The surface this nanobody covered was mostly helical: a patch of hydrophobic side chains, flanked by charged and polar ones, with a short loop at one edge. It belonged to 14-3-3-like protein 16R from oil palm (Elaeis guineensis var. tenera).

Target sequence: MAGAREKNMYMAKLAEKANRYDEMVEFMENVAAAAAAEGMELTLEERDLLLVAYRTIVNDRRKSRQIVSSTEQEESRGNEDYAADIRDLRAKIEDDLTSRCAGILRLLDASLIPSASAAHSKVFYNKMKGDFHRYLAELKTGSEREDAANSALAAYNSAQDIAMAELAWSHPIRLNLCVGFSVFYYRILDSPGQARTLARQALDGANAEHEASRRLMQRIRDNLASWTPDTEPDRSDDSDDSDDS

Starting nanobody, 124 residues: QVQLQESGGGLVQPGGSLRLSCAASGRLLSLFVLGWFRQAPGKGREFVASINWGNGKTDYTDSVKGRFTISRDNAKNTMYLQMNNLKPEDTATYYCARGVPKSGRLSLEEADHWGQGTQVTVSS

Computed backbone of the complex, before any changes:
Amino acid sequence: MAGAREKNMYMAKLAEKANRYDEMVEFMENVAAAAAAEGMELTLEERDLLLVAYRTIVNDRRKSRQIVSSTEQEESRGNEDYAADIRDLRAKIEDDLTSRCAGILRLLDASLIPSASAAHSKVFYNKMKGDFHRYLAELKTGSEREDAANSALAAYNSAQDIAMAELAWSHPIRLNLCVGFSVFYYRILDSPGQARTLARQALDGANAEHEASRRLMQRIRDNLASWTPDTEPDRSDDSDDSDDS
Amino acid sequence: QVQLQESGGGLVQPGGSLRLSCAASGRLLSLFVLGWFRQAPGKGREFVASINWGNGKTDYTDSVKGRFTISRDNAKNTMYLQMNNLKPEDTATYYCARGVPKSGRLSLEEADHWGQGTQVTVSS
Repeated sequence: MAGAREKNMYMAKLAEKANRYDEMVEFMENVAAAAAAEGMELTLEERDLLLVAYRTIVNDRRKSRQIVSSTEQEESRGNEDYAADIRDLRAKIEDDLTSRCAGILRLLDASLIPSASAAHSKVFYNKMKGDFHRYLAELKTGSEREDAANSALAAYNSAQDIAMAELAWSHPIRLNLCVGFSVFYYRILDSPGQARTLARQALDGANAEHEASRRLMQRIRDNLASWTPDTEPDRSDDSDDSDDS
Repeated sequence: QVQLQESGGGLVQPGGSLRLSCAASGRLLSLFVLGWFRQAPGKGREFVASINWGNGKTDYTDSVKGRFTISRDNAKNTMYLQMNNLKPEDTATYYCARGVPKSGRLSLEEADHWGQGTQVTVSS
């Protein structure tokens, strides 16, 4: 519809200001659907707002899950009065989280990745696919976790191959990929050596010329420090998905 | 926590055989390549053989082809190295390792966990 894409962009920005991120996702999905119907890719602004919307609602649910899971663990130590109810609440949060991750992953696979023409957009979307599969791997078990981890690894590797060929070491999108991929090695694969190696390679290769690159390099340094054997338990930061800051 | 534990090393005459085992703990083994490396006294650690846990694809260094066979038991999360027709130059400490493949062969740099090692001595 003429003007519908522009209207949804306006409403998405308003929803962001109003902290209405579920509605923001709906508006950005309409923008993506309009672009796909016309055989067009998202603009950089549209791409960034889509990420903000989905990252915000998914991270909110990830935090909720952490709280309920901690409470569930405390109740299992001898007070079982609420154990079934707490487990049911956790399952509801996990189903919601699964549904939200599946929604953005379908959009990435069906239109965003196939339509991406610039190398930086291909890296951006494949890294995003890696992240949302990583979130699924955090909550799944057995074969479902294995499938999610394998999909995340494949997406991160695809992003990495393009980034190595096409993007400077200091490029914020390449540094963002390093944050997500190194956290995947550390938390999901239990491969702290490879997590540290990737982090060190990025820091050795990058120059902090831009504000965004400088912030991301600091995030990588902080994560690397948290993974050193003599530091506190793992406090690496992926809850705000530093890949956008 | 990931742990790798080798066993099966020992002293053997030239032409003899040994079977090494590596018990692997941890989840998601199907995403990893597991492999054997060896280190002779005064030498660097060198690749011997590897197996992709997910698809079973194997790789061998040239000097062991036809003599060594790598295999896996998915139910026990255990990798094996059958070493036949052993030679004095096979004398080394043998290590199991795992890593995430970027290409076909597991490299020293890609290994994220190592076992403690098991000694194989082939005395002439």

All the structures and binding effects here, however plausible, were computed and not measured. Numbering runs sequentially along each chain, not by an antibody scheme.

At the start, the binder's CDR1 lay over target residues R145, E146, A149, N150, I188 and L189. CDR3 reached L153, D161, Q194 and the target's D190 and S191 loop, and framework residue V2 also rested against D190. Each mutant was compared with the best design up to that point, which I call the template. Mutations always refer to the binder.

The first mutation was V100->I, in CDR3, where the valine sat against target L153. The variant was predicted to gain affinity, and it became the template. Isoleucine kept the L153 contact and added no new partner. It has the same branched shape with an extra carbon, so it probably filled the space beside that leucine a little better.

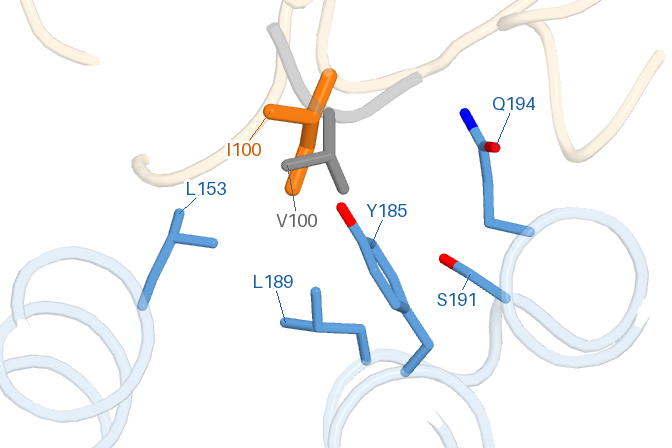
V100->I with target L153, Y185, L189, S191 and Q194, showing the old side chain in gray, the new one in orange and the target's residues in blue. Dashes in these pictures mark polar contacts in a single prediction; the description keeps to bonds found in a majority of the models.

L28->V changed a CDR1 leucine that nestled among target R145, E146, A149 and I188. The computed outcome was a large loss of binding, so the leucine stayed. Valine held no lasting contact, and its neighbors rearranged: binder R27 paired with E146, L29 leaned on that same glutamate, and S30 hydrogen bonded to N150. Valine was probably too short to anchor the loop, and the new contacts did not make up for it.

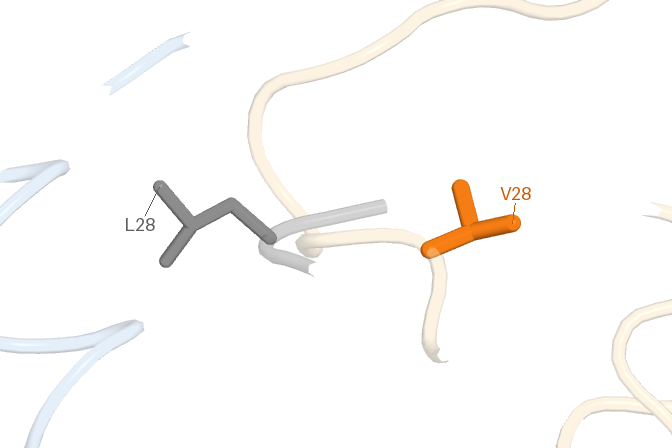
L28->V, with the old binder laid onto the new pose and no target residue near enough to draw.

N55->D altered a CDR2 asparagine that had no regular partner on the target. It seemed from the prediction that this left affinity about where it was, and the template was unchanged. Aspartate made no contact either, so the added charge presumably lay too far from the interface to matter.

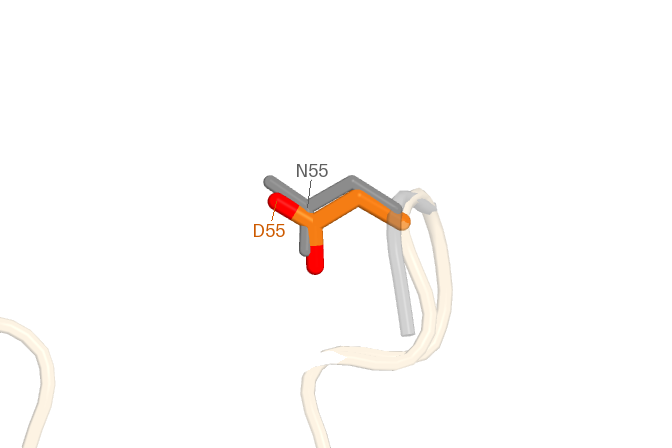
N55->D, with no target residue close enough to show.

I100->T returned to the CDR3 isoleucine resting on target L153. The sequence containing it was predicted to bind more loosely and was set aside. Threonine lost L153 and only grazed Y185 and L189. It is about the size of valine but carries a hydroxyl, which suggested that this spot rewarded hydrophobic bulk and not just a branched shape.

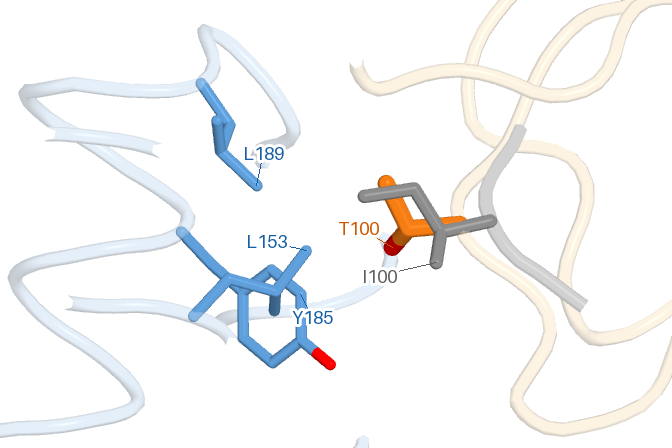
I100->T with target L153, Y185 and L189.

K102->L replaced the CDR3 lysine that formed a salt bridge with target D161. This variant was expected to lose a great deal of affinity, and it was dropped. Leucine found nothing to hold on to. With neither the charge nor the reach of lysine, it apparently had little to offer an acidic, polar stretch of helix.

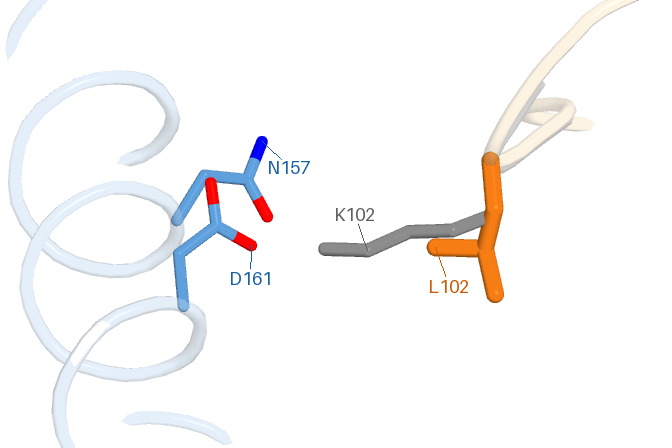
K102->L with target N157 and D161.

K102->R changed the same lysine, still paired with target D161 in the template. The predicted outcome was a gain in binding, and this mutant became the new template. Arginine kept the salt bridge, hydrogen bonded to N157 and lay against Q160. Elsewhere, the backbone of binder I100 gained a hydrogen bond to Q194, while the V2 backbone lost one to D190. The likely advantage was the broad guanidinium group, which can serve several polar partners at once.

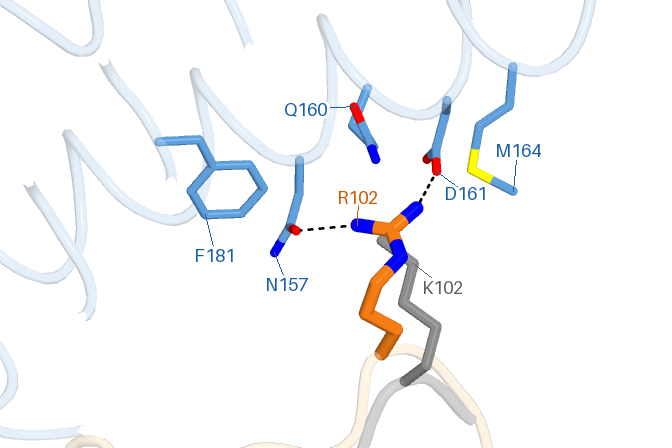
K102->R with target N157, Q160, D161, M164 and F181.

I100->S removed the side chain that touched target L153, at a position whose backbone now bonded to Q194. The calculation put affinity far lower, so isoleucine was kept. Serine preserved the backbone bond but lost L153, and a hydrogen bond gained between binder R98 and target S191 did not compensate. Together with valine and threonine, this pointed to nonpolar contact as the job of the side chain here.

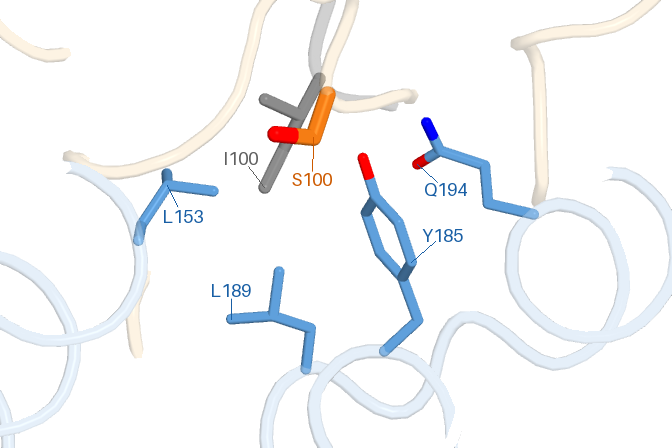
I100->S with target L153, Y185, L189 and Q194.

R27->E reversed the charge of a CDR1 arginine that sat near another positive residue, target R145. The sequence containing it was modelled as binding more tightly and took over as the template, now carrying V100->I + K102->R + R27->E. Glutamate formed a salt bridge with R145. The benefit probably came from both removing a repulsion and adding an attraction, though this mutant could not separate the two.

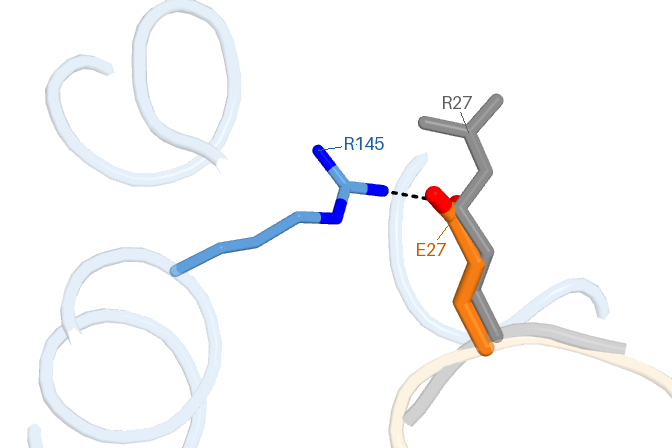
R27->E with target R145.

G99->L put a side chain on a CDR3 glycine that only brushed target Q194. The variant was predicted to lose much of its affinity and was not kept. Leucine made no stable contact of its own. Binder I100 lost both L153 and its backbone bond to Q194, resting against Q194 instead, and R102 left Q160. New hydrogen bonds, from R98 to S191 and from the E109 backbone to Q194, did not rescue it. The loop probably needed glycine's small size or backbone freedom to place its neighbors.

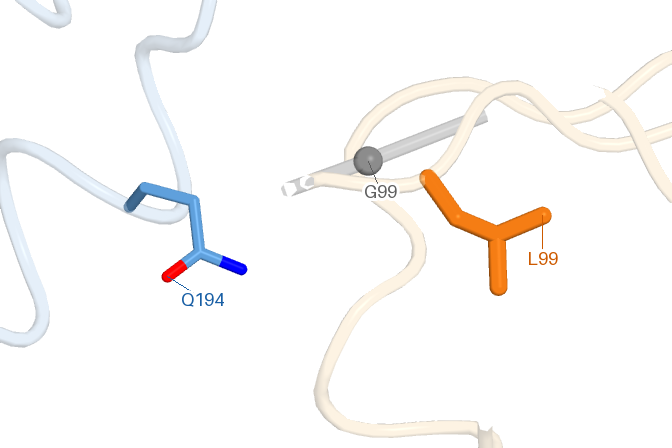
G99->L with target Q194.

L28->Y enlarged the CDR1 leucine seated among target R145, E146, A149 and I188. The modelled outcome was a large loss of binding, and the template stood. Tyrosine kept all those partners and added L189, so the local contacts did not explain the result. Over in CDR3, however, binder D112 lost its hold on P192 and G193 and bonded to S191. The ring may have shifted how the whole nanobody sat. With valine also faring badly, the site seemed to be sized for leucine.

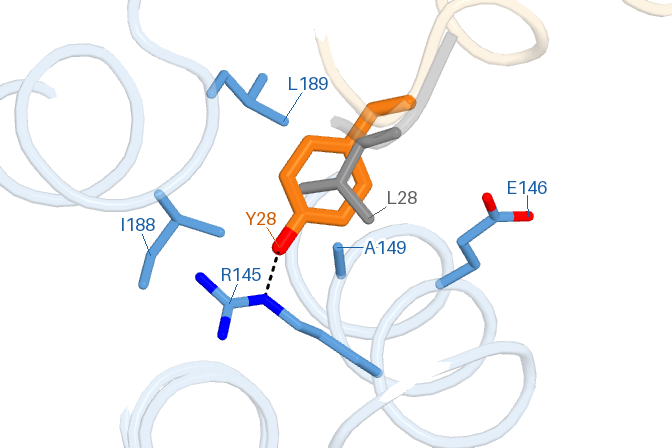
L28->Y with target R145, E146, A149, I188 and L189.

D112->L replaced a CDR3 aspartate that lay along target S191, P192, G193 and Q194 and hydrogen bonded to the backbone of the last two. Predicted affinity came out far lower, so the aspartate remained. Leucine touched only Q194. Binder I100 lost its backbone bond, R102 left Q160 and traded its N157 hydrogen bond for simple contact, and H113 settled against S191. A carboxylate suits the exposed backbone NH groups at the start of a helix, and leucine's inability to bond with them probably unsettled the rest of CDR3.

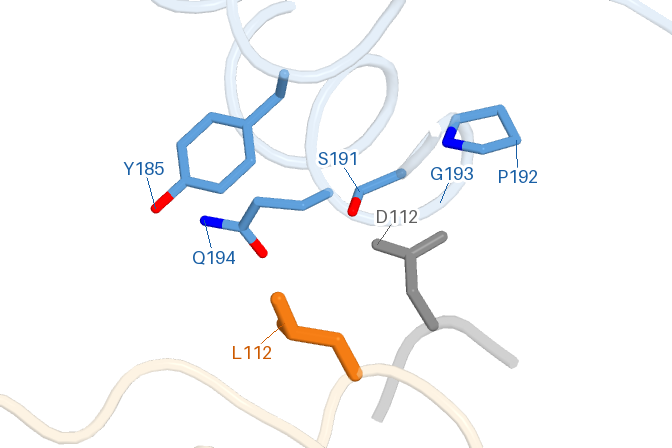
D112->L with target Y185, S191, P192, G193 and Q194.

F32->L trimmed the CDR1 phenylalanine that leaned on target L189. This sequence was computed to bind more loosely and was not carried forward. Leucine no longer held the contact, although binder I100 picked up Y185. Being hydrophobic was apparently not enough, and the ring's reach or flat face was probably what engaged L189.

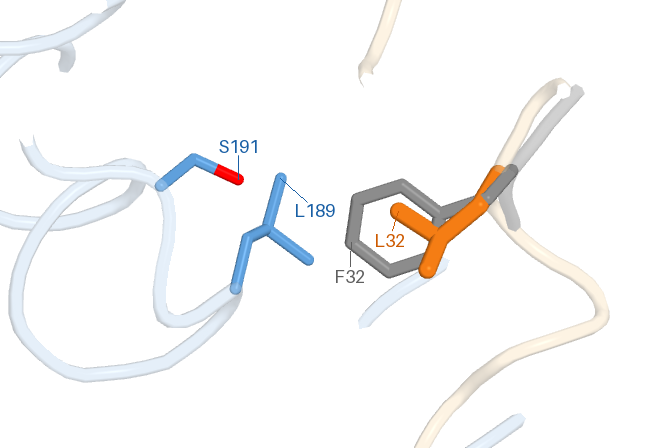
F32->L with target L189 and S191.

E110->L changed a CDR3 glutamate with only a glancing contact to target Q194. The variant was expected to lose affinity, and the template stayed as it was. The backbone at 110 now bonded to Q194, while that of binder I100 no longer did. R102 lost its N157 hydrogen bond and its Q160 contact, and R98 and D112 each bonded to S191. The glutamate may have helped shape the loop more than it gripped the target.

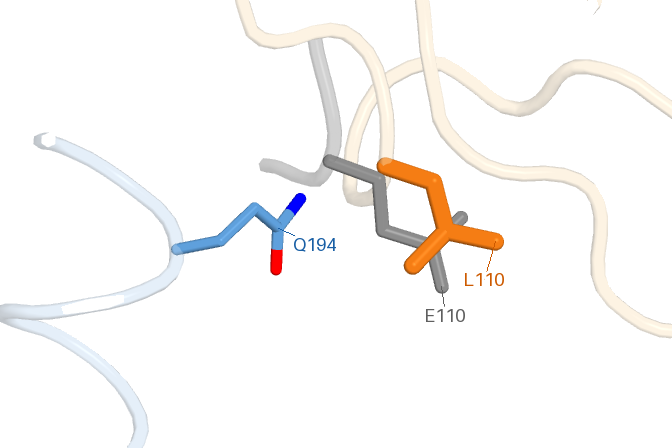
E110->L with target Q194.

R102->T shortened the CDR3 arginine that engaged target N157, Q160 and D161. The predicted outcome was a loss of binding, so arginine was retained. Threonine engaged none of them, and binder D112 slipped from P192 and G193 into a hydrogen bond with S191. Since neither leucine nor threonine could stand in for a basic residue, the position appeared to need length and positive charge together.

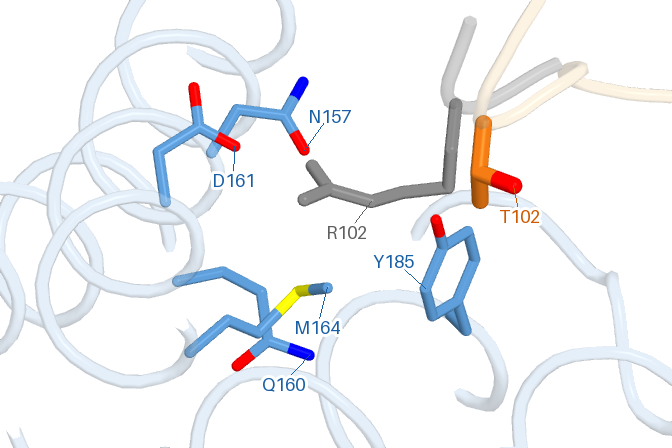
R102->T with target N157, Q160, D161, M164 and Y185.

R98->V replaced the arginine at the base of CDR3, which hydrogen bonded to the backbone of target L189 and D190. The modelling suggested that this left affinity lower, and the mutant was discarded. Valine made no persistent contact, and binder V2 also came away from D190. Backbone carbonyls at the end of a helix are good partners for arginine, and a short hydrocarbon presumably could neither reach nor satisfy them.

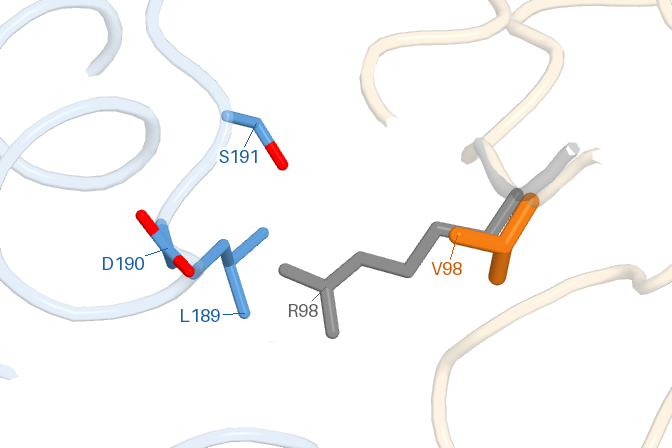
R98->V with target L189, D190 and S191.

H113->W swapped a CDR3 histidine that hydrogen bonded to the backbone of target D190. The sequence containing it was predicted to bind with about the same tightness, so the template kept histidine. Tryptophan preserved the bond and added contact with P192, while binder R98 gained a bond to S191. Both rings carry an NH donor, which may explain the tolerance, but the extra contacts brought no clear benefit.

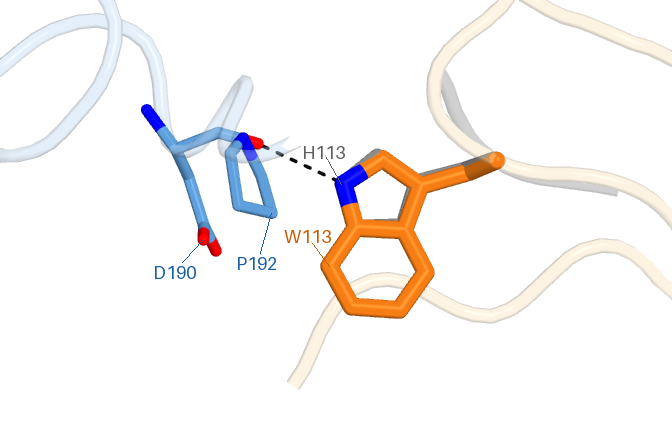
H113->W with target D190 and P192.

E110->T revisited the CDR3 glutamate that skimmed target Q194. The variant was predicted to lose affinity and was not adopted. Threonine skimmed Q194 in much the same way, but binder D112 gave up P192 and G193 for a hydrogen bond to S191. Both replacements at 110 thus disturbed other CDR3 contacts, which fitted an indirect role for the glutamate, though the contacts did not reveal how it worked.

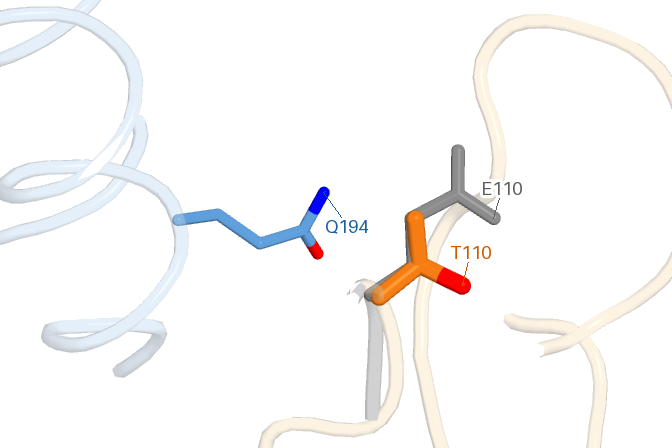
E110->T with target Q194.

The best design overall was R27->E + V100->I + K102->R. It was predicted to bind far better than the starting nanobody, with a confidently modelled interface in which I100 also touched target L189.

Final sequence: QVQLQESGGGLVQPGGSLRLSCAASGELLSLFVLGWFRQAPGKGREFVASINWGNGKTDYTDSVKGRFTISRDNAKNTMYLQMNNLKPEDTATYYCARGIPRSGRLSLEEADHWGQGTQVTVSS

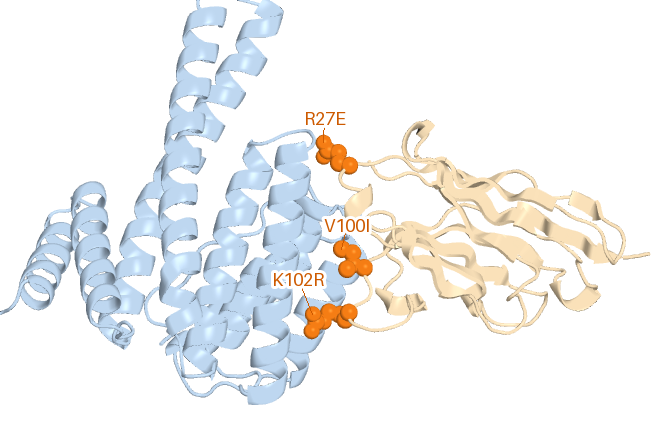
The whole final complex, with the target in pale blue, the binder in pale orange and the side chains that differ from the start as orange spheres.

What the predictions favored against this target was well-fitted hydrophobic contact with matched charges on either side. That meant leucine at binder position 28 against A149 and I188, phenylalanine at 32 against L189, and isoleucine at 100 against L153. For the charges, it meant glutamate at 27 facing R145 and arginine at 102 facing D161, N157 and Q160. Around the target's loop, they favored side chains that could bond to backbone: arginine at 98, aspartate at 112, and histidine or tryptophan at 113. G99 and E110 were best left alone despite their faint contacts, while position 55 tolerated aspartate.

The predictions argued against a positive charge beside R145, small polar residues at 100, a smaller or much larger residue at 28, and hydrophobic replacements for the charged CDR3 side chains. They also cautioned against judging a mutation by its own contacts, since several mutants gained one locally while loosening the interface elsewhere.